# Substitutions in a nanobody designed against a PepSY domain-containing protein

The target was a PepSY domain-containing protein from Lactobacillaceae.

Target sequence: MDNVAQQEVTQREMMKIIGLFRKNGFRGEYETFDRGEVQDEYMVVLTDEKSGVKGLFKVDLGTGSIEFQHVVMD

Starting nanobody, numbered sequentially along the chain: QVKLQESGGGLVQPGESLTLSCAVSVRVEDIFVLGWYRQAPGKQREMVASIFSGGATLYLDSVKGRFTVSRDNTKNTVKLQMNSLKPEDTAIYYCNAVYTESSRAQQYWGQGTQVTVSS

In silico complex, binder last:
Amino acid sequence: MDNVAQQEVTQREMMKIIGLFRKNGFRGEYETFDRGEVQDEYMVVLTDEKSGVKGLFKVDLGTGSIEFQHVVMD
Amino acid sequence: QVKLQESGGGLVQPGESLTLSCAVSVRVEDIFVLGWYRQAPGKQREMVASIFSGGATLYLDSVKGRFTVSRDNTKNTVKLQMNSLKPEDTAIYYCNAVYTESSRAQQYWGQGTQVTVSS
Repeated sequence: MDNVAQQEVTQREMMKIIGLFRKNGFRGEYETFDRGEVQDEYMVVLTDEKSGVKGLFKVDLGTGSIEFQHVVMD
Repeated sequence: QVKLQESGGGLVQPGESLTLSCAVSVRVEDIFVLGWYRQAPGKQREMVASIFSGGATLYLDSVKGRFTVSRDNTKNTVKLQMNSLKPEDTAIYYCNAVYTESSRAQQYWGQGTQVTVSS
């Protein structure tokens, strides 16, 4: 696979990521979607609707995993 | 200041169950995320299970279906039900809380409780 140009996260990828968060019980507003270091990895900032707190999460669509990283403070 | 106090660790045989408990000195509903981490000898600390203020949960892939994290807002506790325990689950288990105020997030850890699964 030749060098895939850096791309923004597609709408299809965003929909898959949102579905994964919902499956795990998350509700809130998605602030940013960025690509991670490797294929199928993403960095997502989600504002939890109940608490209003922004969390940074690492998502792997290949394995279907979500990992909380840290709180995002303004 | 948030204080976390773990209990329920012990020595069990493979296939058995344990329930870990974490008593929290503030209202658990005011904490953004409460979680369980573990560290085995020679390994890095890893997240095992987390429960978020909105009720969402996350699990380490290797414990999905076997472990369940829950909280009891009335008793101000967080629990980890560990079923079908395996030798690779042997570790010190730590309770962790991420407590937020308007301009900062603070992370708190318990002292740890040993879980040993031996054949």

All structures and binding effects here are computational predictions, and none was measured.

## Glycine in place of Ala105

Ala105, in the nanobody's CDR3 loop, rested against the target's Val71. Swapped into the starting design, glycine left predicted binding about the same. It only grazed the target's Val71 and Met73, while the nanobody's Arg104 settled against Met73, perhaps offsetting the lost methyl group. Alanine stayed.

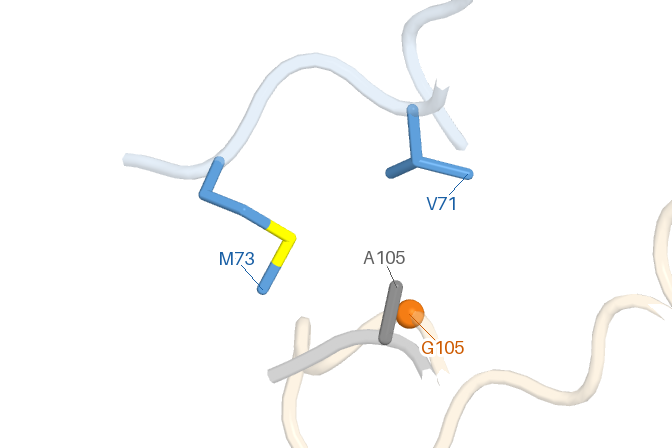
Position 105 beside the target's Val71 and Met73, with the original alanine in gray, the glycine replacement in orange and target residues in blue. Here and below, any dashes link polar atoms that lie close in one sampled model; the discussion ignores those that don't recur across predictions.

## Histidine in place of Ala56

Ala56, in CDR2, lay against the target's loop residues Gly25 and Phe26. For the histidine variant, predicted binding was far worse. No reliable bound arrangement emerged, probably because a ring could not fit where a methyl group sat so close to the target's backbone.

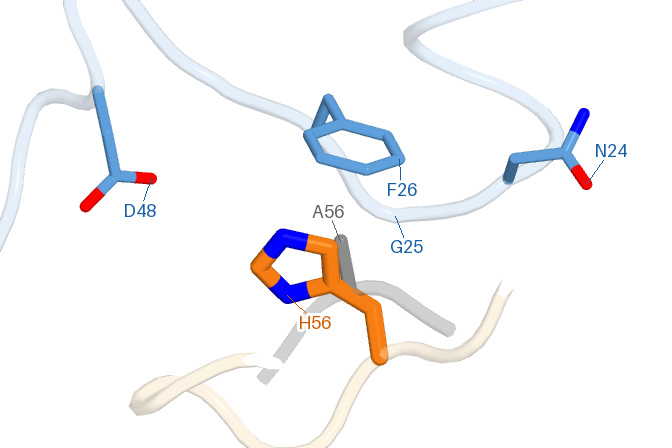
Histidine in place of Ala56, with the target's Asn24, Gly25, Phe26 and Asp48.

## Arginine in place of Thr100

Thr100, in CDR3, contacted the target's Val53 and Val71. With arginine there, predicted affinity fell. The new side chain merely brushed the target's Gly52 and Val53, suggesting that a long, charged residue was a poor match for this hydrophobic patch.

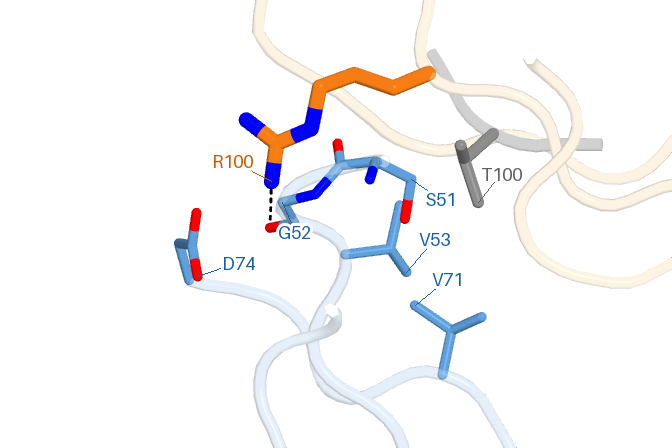
Arginine in place of Thr100, with the target's Ser51, Gly52, Val53, Val71 and Asp74.

## Arginine in place of Ser53

The nanobody's Ser53, in CDR2, formed a hydrogen bond with the target's Asp48. Introducing arginine impaired predicted binding. It leaned on the target's Ser51 instead of pairing with Asp48, and may have been too long for the site. An unfavorable approach between the nanobody's framework Arg71 and the target's Lys50 also disappeared, but the starting design remained the current lead.

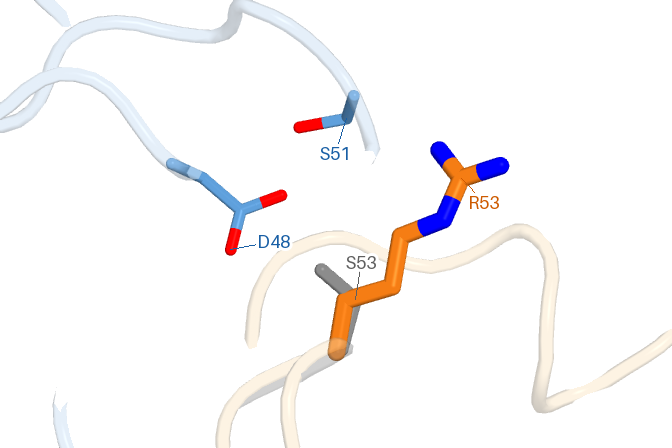
Arginine in place of Ser53, with the target's Asp48 and Ser51.

## Threonine in place of Arg104

Arg104, in CDR3, made only glancing contact with the target's Met73. For the threonine variant, the interface was predicted to bind better, and it became the current lead. Threonine was just as loosely engaged, so local contacts did not explain the gain. The nanobody's Arg71 no longer sat near the target's like-charged Lys50, which may have helped, although that had not rescued the previous variant.

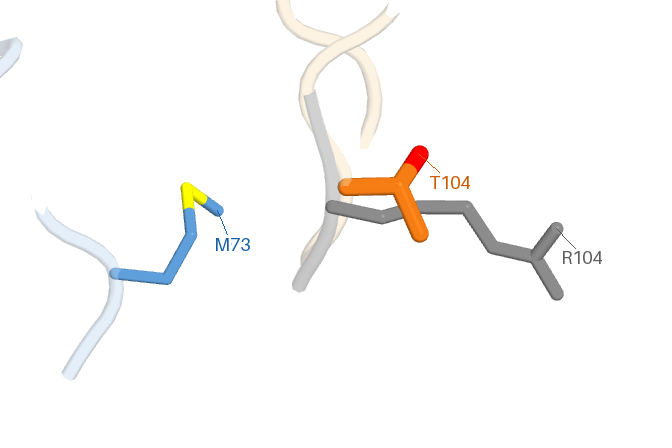
Threonine in place of Arg104, beside the target's Met73.

## Tyrosine in place of Phe32

In the current lead, CDR1's Phe32 touched the target's Asp48, Val53, Phe68 and Val71. As a result of the tyrosine substitution, predicted affinity rose, and the change was carried forward. The ring kept its hydrophobic partners and left Asp48. Its hydroxyl might suit the polar border of this patch, but no new hydrogen bond appeared to account for the improvement.

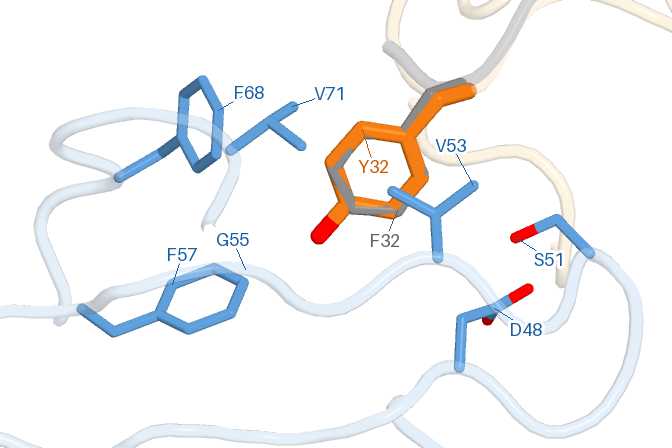
Tyrosine in place of Phe32, with target residues including Asp48, Val53, Phe68 and Val71.

## Leucine in place of Phe52, arginine in place of Gly54

The nanobody's Phe52, in CDR2, nestled among the target's Phe26, Phe57 and Phe68, while nearby Gly54 skimmed the target's Gly25, Asp48 and Lys50. Swapped into the current lead, leucine and arginine sharply impaired predicted binding. The complex could not be modelled with confidence. Lost aromatic packing or crowding at position 54 could each have been responsible.

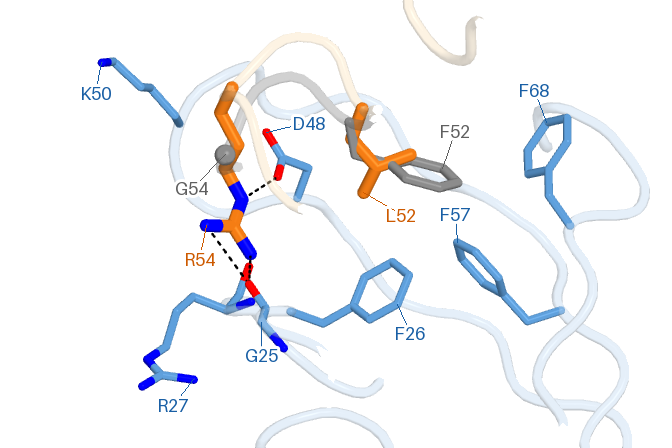
Leucine at 52 and arginine at 54, with target residues including Phe26, Asp48, Lys50, Phe57 and Phe68.

## Leucine in place of Thr104

Thr104 lay just within reach of the target's Met73. The leucine variant was predicted to bind about as well as the current lead. Leucine made the same faint contact, so extra hydrophobic bulk apparently found little to grip. Threonine was retained.

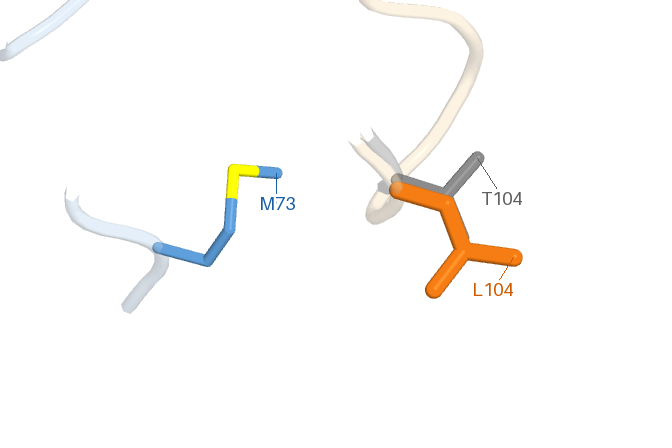
Leucine in place of Thr104, beside the target's Met73.

## Isoleucine in place of Ser53, valine in place of Thr100

The nanobody's Ser53 still hydrogen-bonded to the target's Asp48, and Thr100 still met the target's Val53 and Val71. With isoleucine and valine together, predicted affinity increased, and both entered the current lead.

Ile53 gave up the hydrogen bond and rested against the target's Ser51, so that bond was evidently dispensable. Val100 kept threonine's partners while trading a hydroxyl for a methyl, a plausible advantage against valines. Neither substitution was tested alone, so the credit could not be divided.

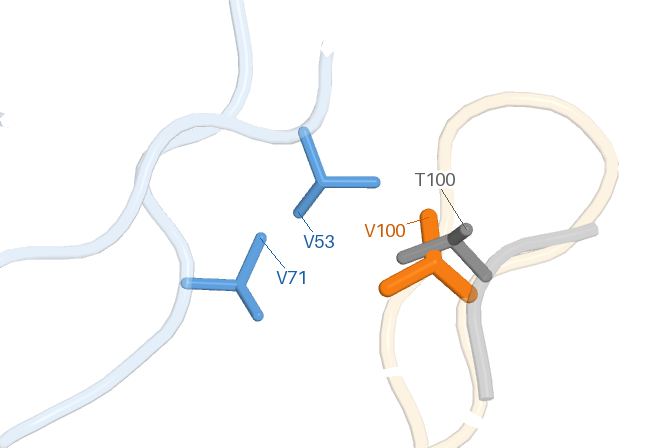
Valine in place of Thr100, with the target's Val53 and Val71.

## Glutamine in place of Phe52, aspartate in place of Thr57

The nanobody's Phe52 sat in the target's phenylalanine cluster, and the backbone of its Thr57, also in CDR2, hydrogen-bonded to that of the target's Asn24. Glutamine and aspartate together greatly weakened predicted binding. No dependable placement was found. A polar amide would likely suit the aromatic cluster poorly, though aspartate might also have disturbed the backbone pairing.

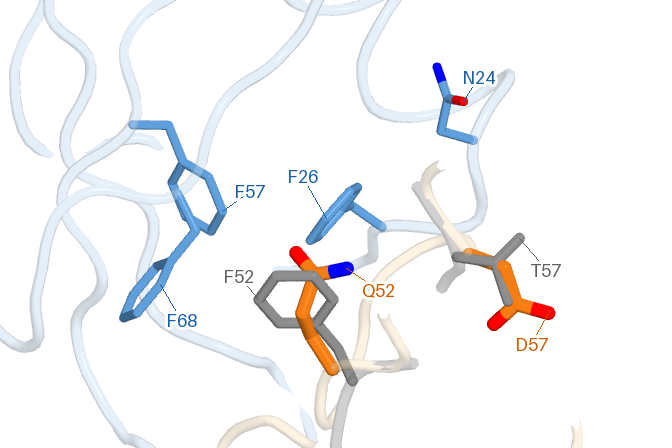
Glutamine at 52 and aspartate at 57, laid onto the earlier design's pose, with the target's Asn24, Phe26, Phe57 and Phe68.

## Tryptophan in place of Phe52, phenylalanine in place of Gly54

Phe52 engaged the target's Phe26, Phe57 and Phe68, whereas Gly54 now only grazed the target's Asp48. For the variant with tryptophan and phenylalanine, predicted binding was much worse. Its position on the target was uncertain. Tryptophan preserved aromatic character, but it may have been too large, or the added ring at 54 may have interfered.

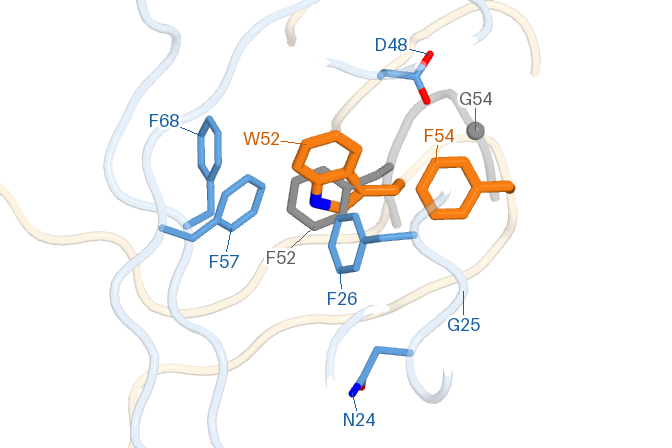
Tryptophan at 52 and phenylalanine at 54, with target residues including Phe26, Asp48, Phe57 and Phe68.

## Arginine in place of Tyr32, tyrosine in place of Gly54

Tyr32 covered the target's Val53, Phe68 and Val71, and Gly54 lightly touched the target's Asp48. With arginine and tyrosine substituted, predicted affinity was roughly unchanged, and the current lead stood.

The nanobody shifted, however. Arg32 hydrogen-bonded to the backbone of the target's Ser51 and kept contact with Val53. Tyr54 lay against the target's Phe26, Asp48, Lys50 and Ser51, with a hydrogen bond to Asp48. In the framework, Tyr37 hydrogen-bonded to the backbone of the target's Phe68, and Met47 met Glu67 and Phe68. Meanwhile, CDR2 lost its hold on the target's Asn24 and Gly25, including the backbone hydrogen bond. Gains and losses seemed to cancel.

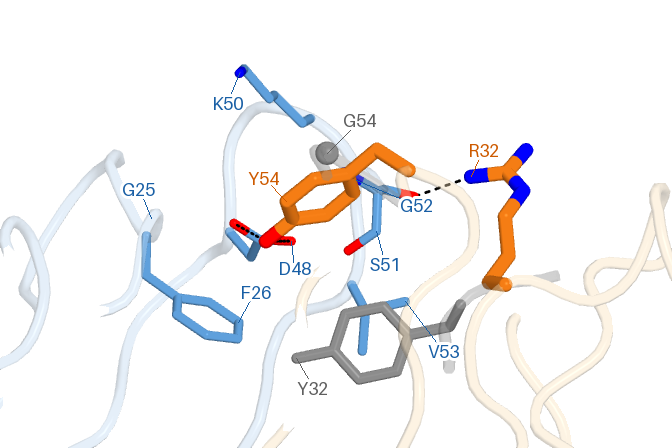
Arginine at 32 and tyrosine at 54, with target residues including Phe26, Asp48, Lys50, Ser51 and Val53.

## Tyrosine in place of Ile53, methionine in place of Ser103

Ile53 leaned on the target's Ser51, and CDR3's Ser103 brushed the target's Met73. Swapped into the current lead, tyrosine and methionine impaired predicted binding. Tyr53 reached the target's Lys50 as well as Ser51, while Met103 remained marginal. Bulk at 53 may have been unwelcome, but the contacts did not show which substitution caused the decline.

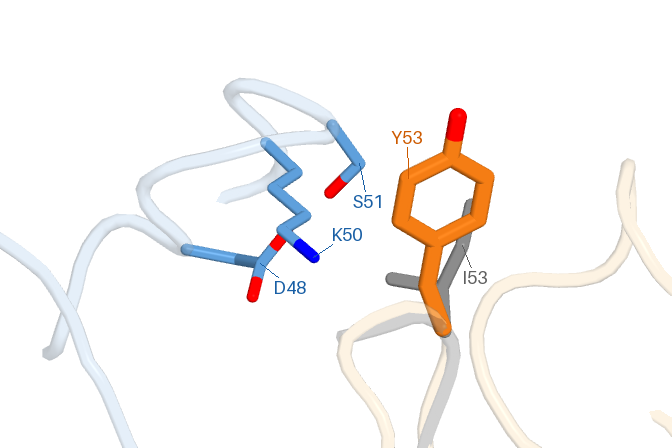
Tyrosine in place of Ile53, with the target's Asp48, Lys50 and Ser51.

## Valine in place of Phe52, leucine in place of Thr104

Phe52 occupied the target's aromatic cluster, while Thr104 sat at the fringe by the target's Met73. The variant combining valine and leucine was predicted to bind far worse. It yielded no trustworthy complex. Since leucine at 104 had been neutral in an earlier lead, valine was the likelier cause.

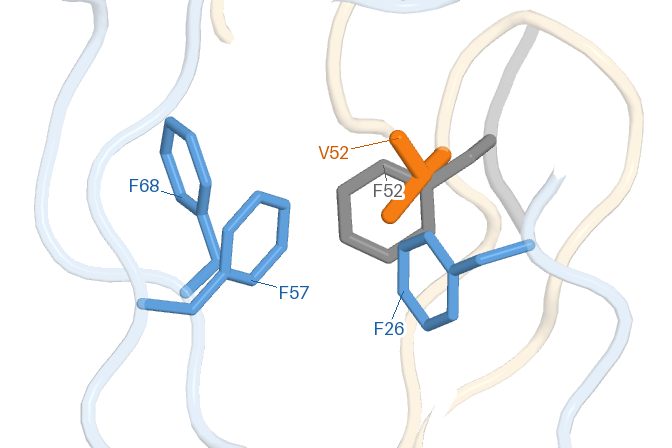
Valine in place of Phe52, with the target's Phe26, Phe57 and Phe68.

## Valine in place of Phe52

Here only Phe52, the partner of the target's Phe26, Phe57 and Phe68, was replaced. As a result of valine alone, predicted affinity dropped steeply.

Val52 reached only Phe26, and the nanobody's Leu58 lost the target's Asn24. Tyr32 gained packing and a backbone hydrogen bond at the target's Gly55, and Met47 met the target's Glu67, but these did not compensate. A short, branched side chain apparently could not span the cluster as phenylalanine did.

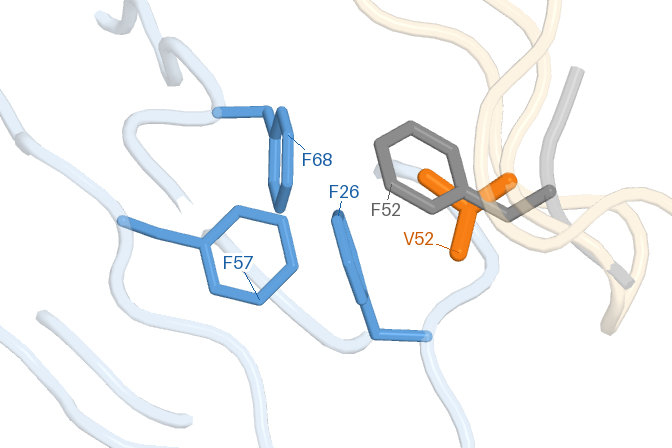
The single valine substitution at 52, with the target's Phe26, Phe57 and Phe68.

## Tryptophan in place of Tyr32, leucine in place of Gly54

Tyr32 lay across the target's Val53, Phe68 and Val71, with Gly54 at the edge of the target's Asp48. Introducing tryptophan and leucine severely impaired predicted binding. No convincing bound model resulted. Either enlargement could have strained the fit, although tyrosine at 54 had been accommodated alongside Arg32 in a shifted pose.

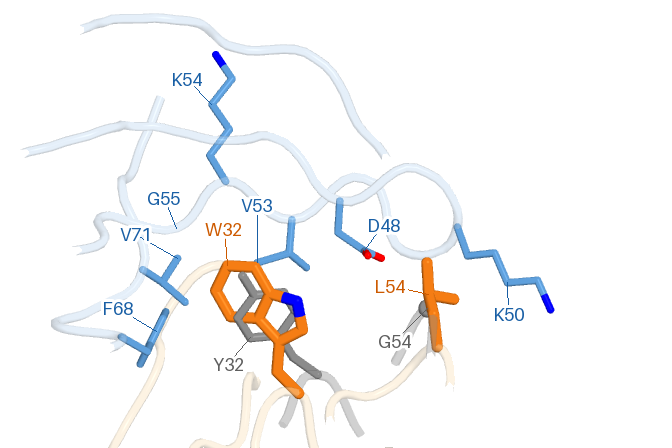
Tryptophan at 32 and leucine at 54, with target residues including Asp48, Lys50, Val53, Phe68 and Val71.

## Phenylalanine in place of Tyr32

This substitution restored the original residue where Tyr32 contacted the target's Val53, Phe68 and Val71. For the phenylalanine variant, predicted binding was far worse. The ring kept the same partners, so the contacts left the drop unexplained. Still, the result agreed with the earlier preference for tyrosine and pointed to a role for its hydroxyl.

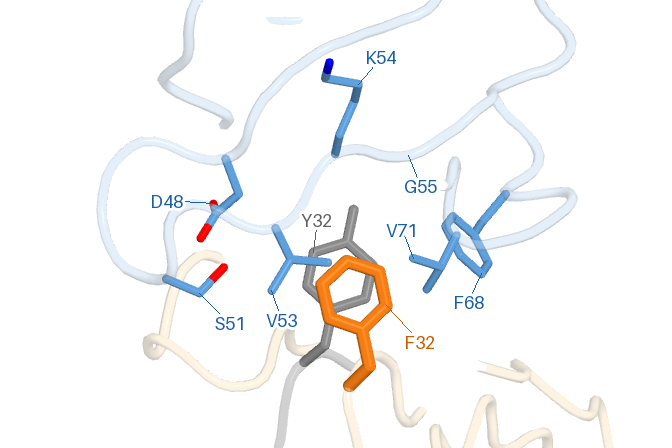
Phenylalanine in place of Tyr32, with target residues including Asp48, Ser51, Val53, Phe68 and Val71.

## Tyrosine in place of Leu58

Leu58, in CDR2, fitted against the target's Asn24, Phe26 and Ile66. With tyrosine there, much of the predicted affinity was lost. The nanobody could not be reliably placed, perhaps because the longer, rigid ring overfilled a space that suited leucine.

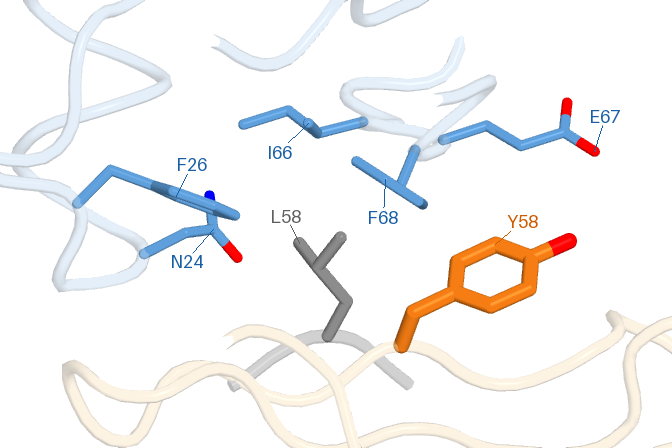
Tyrosine in place of Leu58, with the target's Asn24, Phe26, Ile66, Glu67 and Phe68.

## The final design

The best design overall carried Tyr32, Ile53, Val100 and Thr104. It was predicted to bind far better than the starting nanobody, with a confidently modelled interface.

Final sequence: QVKLQESGGGLVQPGESLTLSCAVSVRVEDIYVLGWYRQAPGKQREMVASIFIGGATLYLDSVKGRFTVSRDNTKNTVKLQMNSLKPEDTAIYYCNAVYVESSTAQQYWGQGTQVTVSS

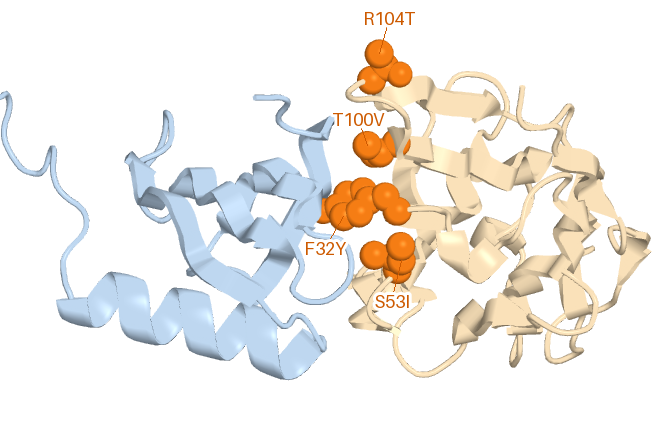
The whole final complex, with the target in pale blue, the nanobody in pale orange and side chains that differ from the start as orange spheres.

## What this target wants from a binder

The predictions favored a closely fitted, largely hydrophobic interface. At its center, the nanobody's Phe52 met the target's Phe26, Phe57 and Phe68, and every variant that replaced it fared far worse. Tyrosine was preferred over phenylalanine at nanobody position 32, facing the target's Val53, Phe68 and Val71, while the nanobody's Val33 also supported Phe68.

Around the target's Asn24, Gly25 and Phe26, the predictions favored small Ala56 and aliphatic Leu58, flanking the backbone hydrogen bond from Thr57. Compact, nonpolar Ile53 and Val100 were favored as a pair, against the target's Ser51 and its Val53 and Val71, respectively. At peripheral position 104, uncharged threonine or leucine served about equally well.

The predictions argued against arginine at nanobody positions 53, 100 and 104, and against the rings tried at 56 and 58. Glycine remained the cautious choice at 54, where larger residues were tried only in combination and never improved predicted binding.